Designing a minibinder against an OmpH family protein

The target, an OmpH family outer membrane protein from Rikenellaceae, offers a long helical surface where aromatic and aliphatic side chains lie among amides and charges. A binder must cover the greasy parts without stranding polar groups that would otherwise be in water.

Target sequence: MKKLLKLTLAMVFVLGASSASAQKLGRVDLAAIVPNMPEYTEAVANLETYGKDLQNQLEQIQVEFNQKYADYDKNMNTYNDTVRQMKESELQQLQQRFDEFRQIAQQDMQKKEAELMEPIYEKANAAVNTVAKAGGYAVIFSTAGDQAAAAGLAYFDPAQVKDITAEVKKQLGIVDAK

The starting binder, 63 residues with two helices: SSSSSRSSTELQFAAALFQMRLVEFELELERAKLRGDASPELVERIARELREAFREFLRRFRR

Backbone model:
């Protein structure tokens, strides 16, 4: 009697302890969420316009370089040394101007993207936090598609690591297009 | 009698023109990736235009 009762209590304790210590794990694919946010569509349109304006300015320099290079290439055997050196200096200055503007534009574009995208990621992450808290999740892994390696994992069990992507979309008011 | 072959400076300018075309293609691809629009058709078009730009560079290099 006493041994059977101790074994029963030990088994209940082991089962209860295992159940009480079980942590709820989830995963989310932000690459499936963020592009569908209205704020993302607006940010992409703004970045597209901004990037196009920068690219047009680079193109203006390239067109001038191409025109002057074509004239240089056509007439290079007829120039005296002084004129040739002047034409070459002009081409070198255009190349320097192109390179300098490209570096500034690249930095400006990266900064603009960060400024526009940061609040979008903050909103998406807040939605993940809300869903995770409501569902009692201890951990949410960030995945890219269904690949465990994208989260730094060799493996996950889909039955125990729940995909909350759909719930996060619902939290954000996103409806998948048909 | 000296050759009238192209100098390394002239080849540098031909290479600079090609490099400017590479920058243009890189920017176009980055913008397409931003739109989620980097399809195989876009990549193939850029590859074709890049091959044509390189062929133009070689034509100037051989002169």
């Amino acid at each position: 009697m006493k041994k059977l009762l101790k074994l029963t209590l030990a088994m209940v304790f082991v089962l209860g302890a295992s159940s009480a210590s079980a942590q709820k794990l989830g995963r989310v694919d932000l690459a499936a969420i963020v592009p569908n946010m209205p704020e993302y569509t607006e940010a992409v349109a703004n970045l597209e316009t901004y990037g196009k304006d920068l690219q047009n300015q680079l193109e203006q320099i390239q067109v001038e370089f191409n025109q002057k290079y074509a004239d240089y290439d056509k007439n290079m055997n007829t120039y005296n040394d002084t004129v040739r050196q002047m034409k070459e200096s002009e081409l070198q200055q255009l190349q320097q101007r192109f390179d300098e503007f490209r570096q500034i534009a690249q930095q400006d574009m990266q900064k603009k993207e960060a400024e526009l995208m940061e609040p979008i990621y903050e909103k998406a992450n807040a939605a993940v936090n809300t869903v995770a808290k409501a569902g009692g999740y201890a951990v949410i892994f960030s995945t890219a598609g269904d690949q465990a390696a994208a989260a730094g994992l060799a493996y996950f069990d889909p039955a125990q690591v729940k995909d909350i992507t759909a719930e996060v979309k619902k939290q954000l008011g996103i409806v998948d297009a048909k | 009698s000296s050759s009238s072959s192209r100098s390394s400076t002239e080849l540098q300018f031909a290479a600079a023109l090609f490099q400017m075309r590479l920058v243009e293609f890189e920017l176009e691809l980055e913008r397409a990736k931003l739109r989620g629009d980097a399809s195989p058709e876009l990549v193939e078009r850029i590859a074709r235009e890049l091959r044509e730009a390189f062929r133009e560079f070689l034509r100037r290099f051989r002169r």

All structures and binding effects described here came from computation rather than experiment.

1. With D37->K, the binder may well have bound the target just as before. This loop position made no lasting contact as acid or amine, so the reversed charge presumably had nothing to act on. D37 stayed.

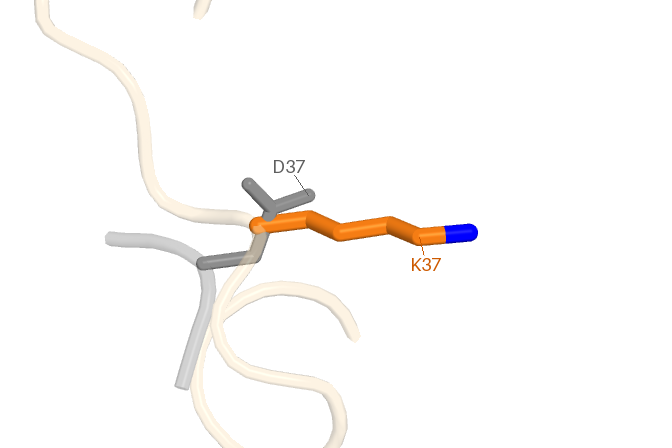
D37->K, with no target residue near enough to draw; close-ups show old side chains in gray, new ones in orange and target residues in blue. Throughout, dashed lines are the polar contacts of just the one model drawn; the text follows the consensus of the predictions, so the two can differ.

2. E28->K on the target: probable improvement. Both side chains only grazed target Q55 from helix 1. Elsewhere, binder E24 gained a hydrogen bond to target Q62 and binder R31 packed against target E48, so the benefit may have been indirect. This mutant became the running best.

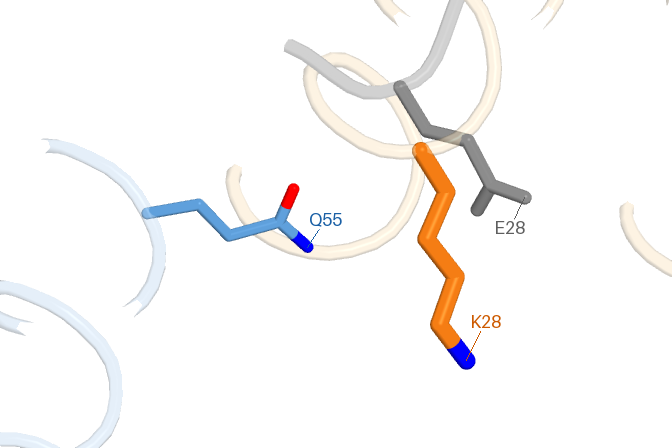
E28->K beside target Q55.

3. In the presence of R60->E, predicted binding appeared unaffected. On helix 2, arginine had rested against target Y69 and formed a salt bridge with target D73. Glutamate hydrogen-bonded to Y69 instead, suggesting that the salt bridge was dispensable. R60 was retained.

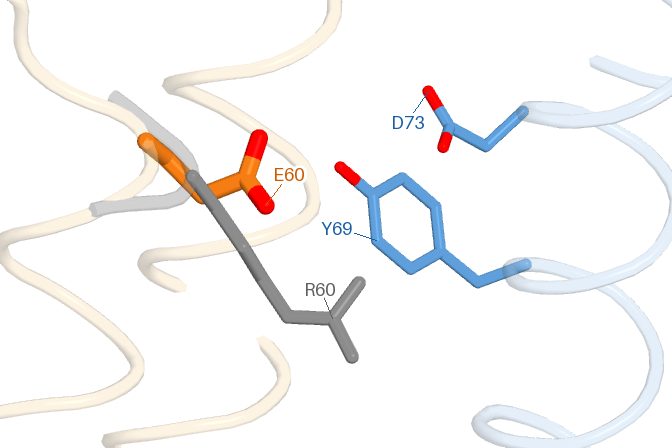
R60->E with target Y69 and D73.

4. Introduced into the binder, R21->H gave a predicted affinity that was conserved. Either residue merely brushed target Q62 from helix 1, leaving little to gain or lose. The running best stood.

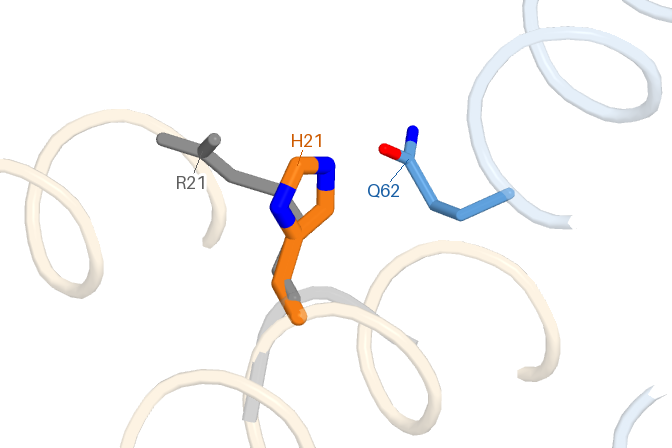
R21->H beside target Q62.

5. With R63->A, the binder may well have held the target as firmly as before. Alanine gave up the terminal arginine's salt bridge to target D73. Ion pairs at a chain end compete with water and often contribute little, which may explain the tolerance. R63 remained.

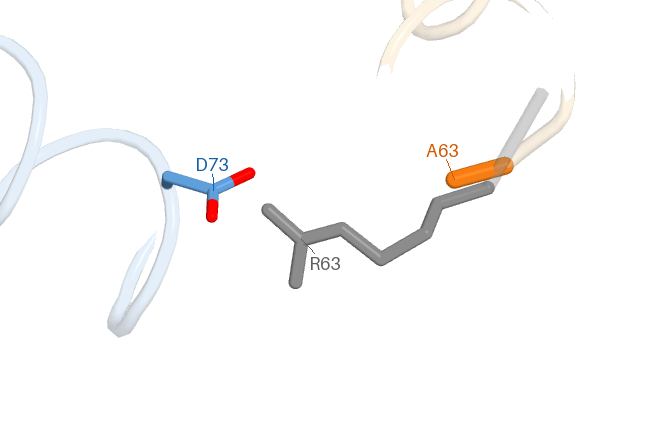
R63->A with target D73.

6. F13->W + L17->Q + R63->Y on the target: probable wash. On helix 1, tryptophan occupied the same site as phenylalanine, among target F65, Y69, Y72, E88, L91 and Q92. Glutamine lost leucine's packing on target F65 but stayed against Y69 and hydrogen-bonded to target N66, while tyrosine dropped the salt bridge to target D73. Gains and losses may have cancelled, and none of the mutations was kept.

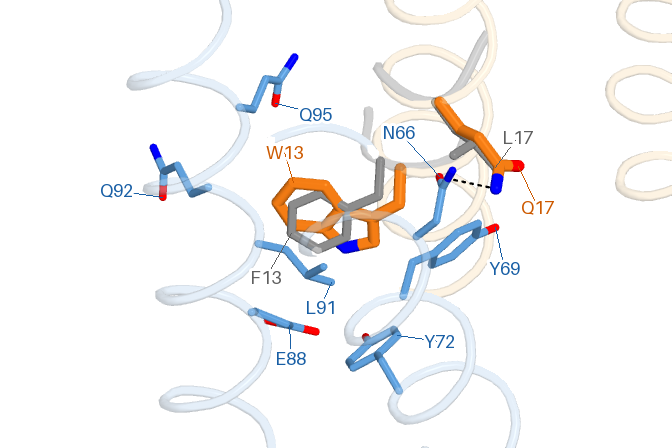
F13->W and L17->Q amid target N66, Y69, Y72, E88, L91, Q92 and Q95.

7. In the presence of T9->N + R31->K + L34->A, predicted binding appeared greatly diminished. Asparagine added a hydrogen bond to target E88, but the far end of helix 1 lost its grip. Binder R31 had formed a salt bridge with target E48, packed on K52 and hydrogen-bonded to Q55, whereas lysine scarcely reached E48. Binder L34 had covered target V44, L47 and E48, whereas alanine only skimmed V44. These losses were the likely cause, though no mutation was tested alone. The mutant was discarded.

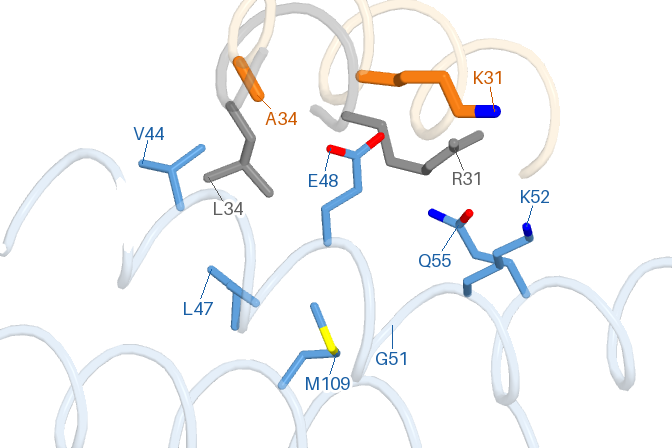
R31->K and L34->A with target V44, L47, E48, G51, K52, Q55 and M109.

8. Introduced into the binder, V23->D + K28->E + S39->T gave a predicted affinity that was improved. On helix 1, aspartate kept valine's packing on target F98 and R102 and added a salt bridge to R102, despite the like charge of nearby target D99. Position 28 reverted to glutamate, still grazing target Q55, and loop position 39 stayed clear of the target. Binder R21 and E24 also settled against target Q62. The salt bridge was a plausible contributor, but its share was not isolated, and the reversion showed that K28 was not essential. All three mutations entered the running best.

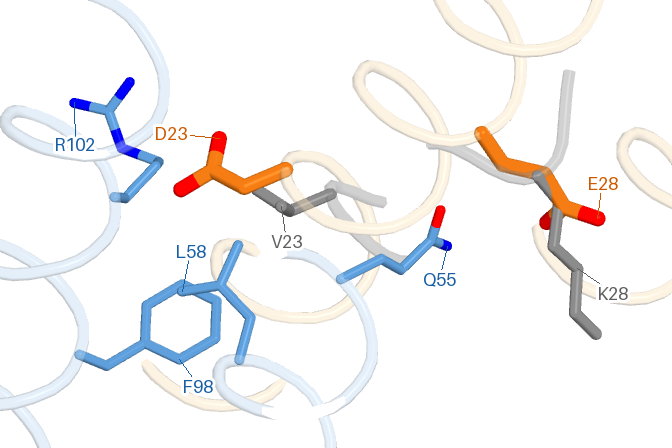
V23->D and K28->E with target Q55, L58, F98 and R102.

9. With T9->Y + A16->Y + R60->S, the binder may well have bound the target far less avidly. Binder T9 had lain against target E88, A16 against target F65 and Q95, and R60 against target Y69. The mutant could not be placed reliably, so its contacts were unknown. Bulky rings replacing small residues may have crowded the interface. The set was dropped.

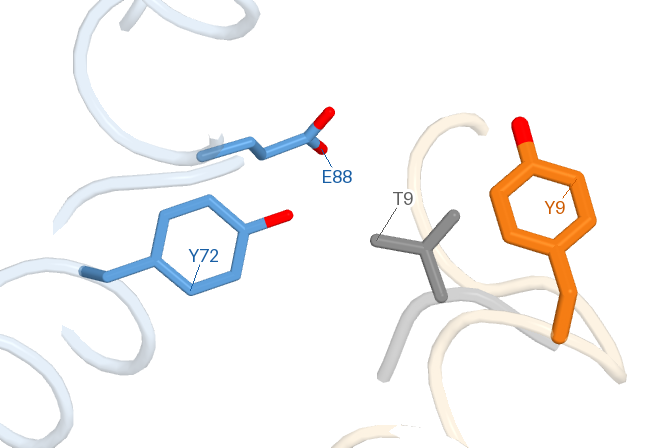
T9->Y, laid onto the earlier design's pose, with target Y72 and E88.

10. L17->T + E24->Q + R31->Q on the target: probable severe impairment. All three positions lay along helix 1. Leucine had packed on target Q62, F65 and N66, glutamate had hydrogen-bonded to Q62 and touched target F98, and arginine had paired with target E48. No trustworthy binding mode emerged, so the damage could not be apportioned. The running best was unchanged.

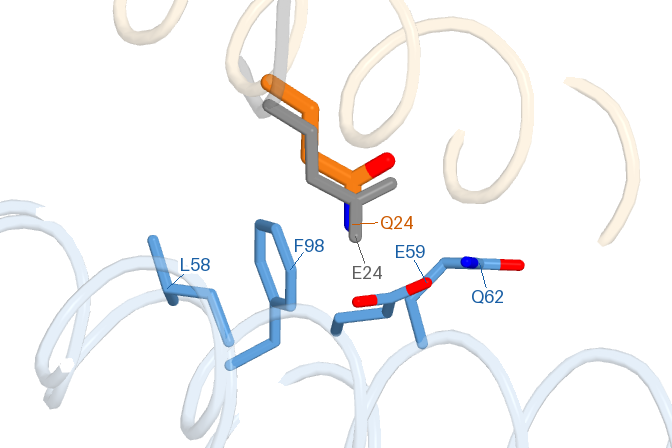
E24->Q, laid onto the earlier design's pose, with target L58, E59, Q62 and F98.

11. In the presence of L17->N alone, predicted binding appeared sharply diminished, and the complex could not be modelled with confidence. Asparagine is short and polar, and it favors helices less than leucine does, so it probably could not replace the packing on target Q62, F65 and N66. The longer glutamine had been tolerated here, though alongside other mutations. L17 stayed.

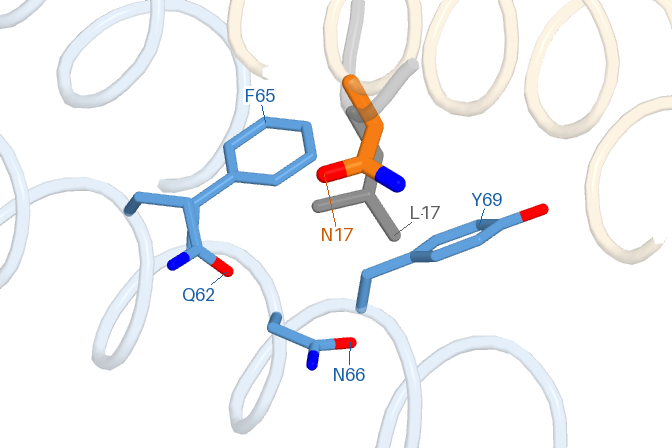
L17->N, laid onto the earlier design's pose, with target Q62, F65, N66 and Y69.

12. Introduced into the binder, R62->S gave an expected affinity that was conserved. Neither side chain engaged the target from this spot at the end of helix 2, which fitted the neutral result. The mutation was not carried forward.

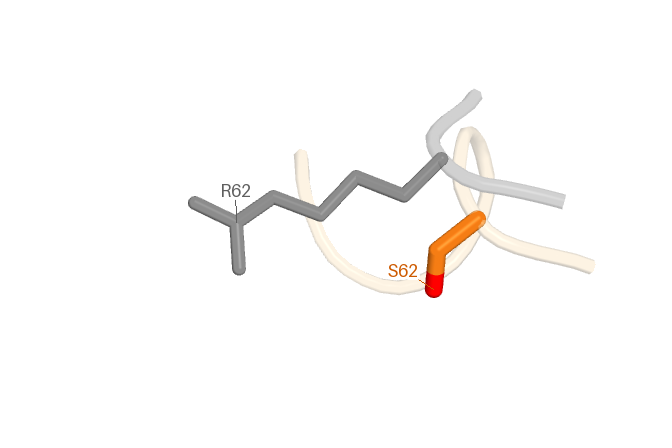
R62->S, with no target residue near enough to draw.

13. With L17->K, the binder may well have bound the target less avidly. Lysine lay against target N66 and Y69 but left Q62 and F65, and binder R21 and E24 also lost their packing on Q62. The position seemed to suit a fairly long, uncharged side chain, consistent with both leucine and glutamine. Leucine was retained.

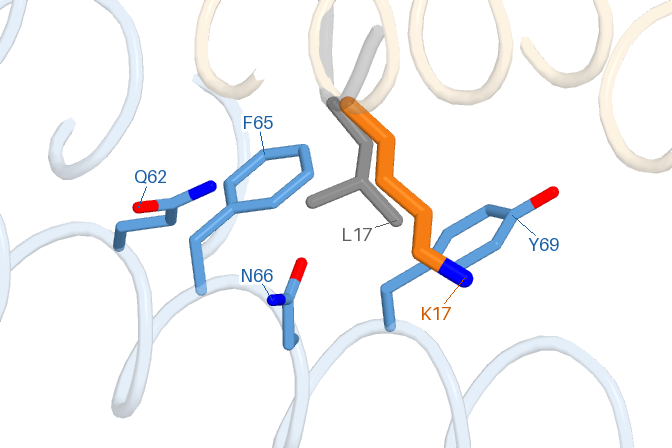
L17->K with target Q62, F65, N66 and Y69.

14. R31->W on the target: probable improvement. Arginine's salt bridge to target E48 and hydrogen bond to target Q55 disappeared, and the indole packed against target G51, L54, Q55, A105 and M109. Glycine and alanine leave room on a helix surface, and filling it with a broad nonpolar ring probably outweighed the lost polar bonds. Binder L34 meanwhile moved from target V44 and L47 toward E113. This mutant became the running best.

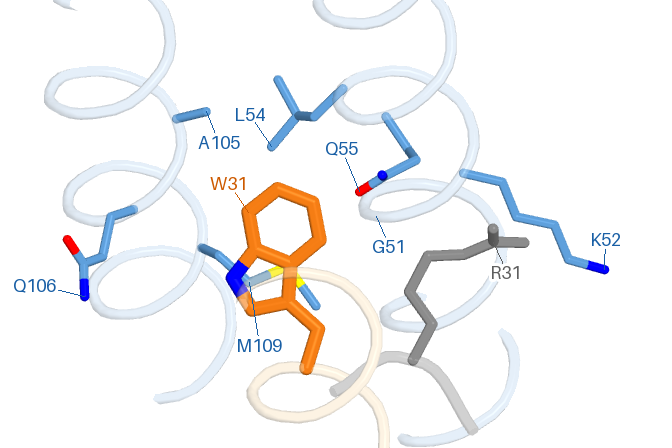
R31->W amid target G51, K52, L54, Q55, A105, Q106 and M109.

15. In the presence of E24->L, predicted binding appeared unaffected. Leucine lost glutamate's hydrogen bonds to target Q62 and the backbone of target E59, but packed on both residues and kept contact with target L58 and F98. This mixed patch apparently accepted either chemistry. E24 stayed.

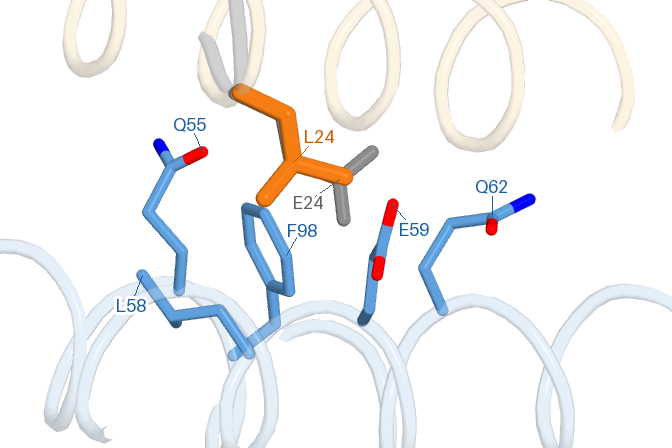
E24->L with target Q55, L58, E59, Q62 and F98.

16. Introduced into the binder, R35->A gave a computed affinity that was conserved. At the end of helix 1, arginine had touched target V44 and E48, and alanine still reached E48. The long side chain seemingly added little at this edge, but the running best kept it.

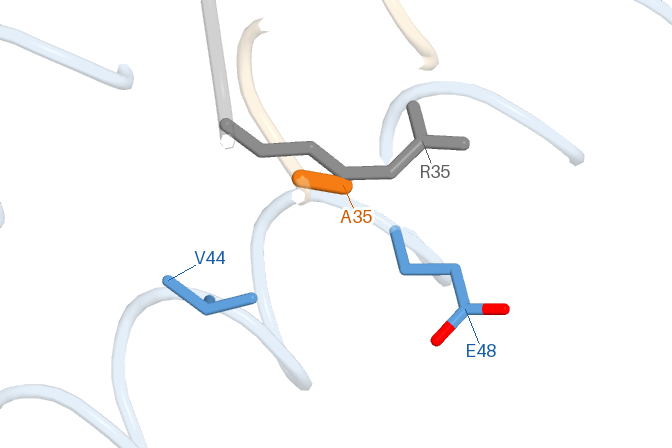
R35->A with target V44 and E48.

17. With E10->Q, the binder may well have bound the target just as before. Early in helix 1, the amide replaced a close approach of like charges with a hydrogen bond to target D73, while keeping the contacts with target Y69 and M76. The contacts did not explain why this brought no gain. E10 remained.

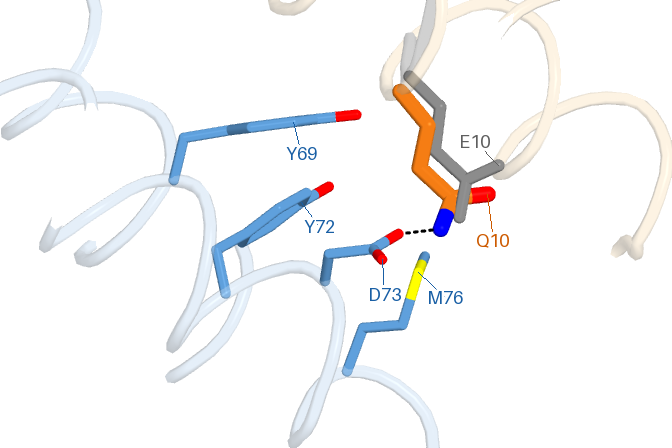
E10->Q with target Y69, Y72, D73 and M76.

18. A14->N + L27->Q + R60->Y on the target: probable severe impairment. Asparagine, like alanine, hardly met target Y69, and glutamine packed on target R102 and Q106 as leucine had. Tyrosine lost arginine's hydrogen bond to target N66 and its packing on Y69, yet R60->E had been tolerated earlier. The contacts left so large a drop unexplained, although polar residues at 14 and 27 might have unsettled the binder's own fold. The mutant was set aside.

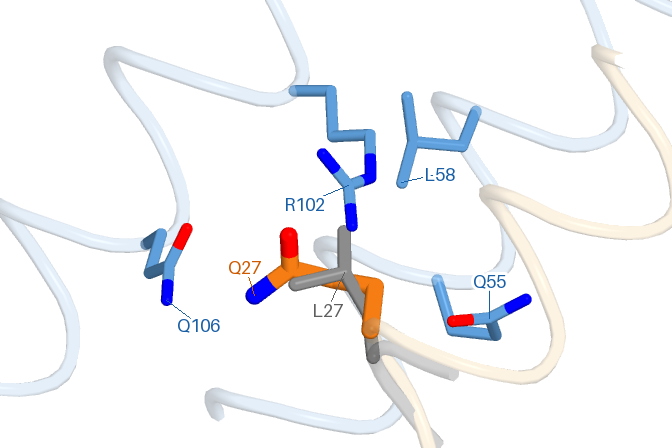
L27->Q with target Q55, L58, R102 and Q106.

The best design overall was mutant 14, which differed from the start by V23->D + R31->W + S39->T. It was predicted to bind far better than the starting binder, with a confidently modelled interface.

Final sequence: SSSSSRSSTELQFAAALFQMRLDEFELELEWAKLRGDATPELVERIARELREAFREFLRRFRR

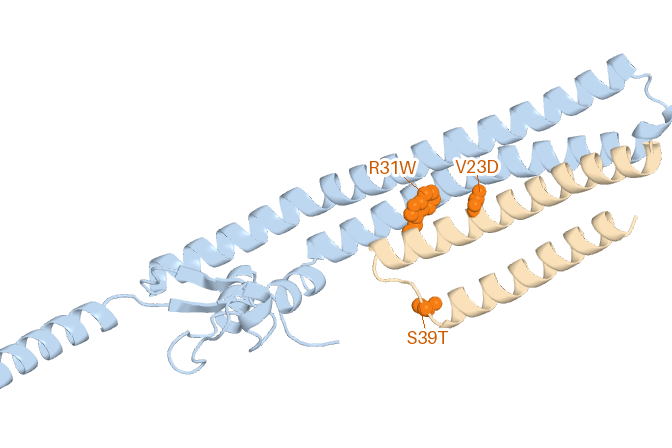
The final complex, with the target in pale blue, the binder in pale orange and side chains that differ from the start as orange spheres.

The predictions favored an interface carried by helix 1. They supported an aromatic residue at binder position 13 among target F65, Y69 and Y72, leucine at 17 against target Q62 and F65, and tryptophan at 31 between target G51, L54, A105 and M109. Binder M20, never varied, covered target F65 and F98. Aspartate at 23 paired well with target R102, though its benefit was seen only in combination, and position 24 accepted glutamate or leucine.

The predictions argued against asparagine or lysine at 17. Less directly, they argued against bulky rings at 9 and 16, trimming 31 and 34 together, and the combination of polar residues at 14 and 27 with tyrosine at 60. Single changes to the charges at 10, 21, 35, 37, 60, 62 and 63 made little predicted difference, so this target appeared to reward well-fitted packing along the helix more than charge tuning at its margins.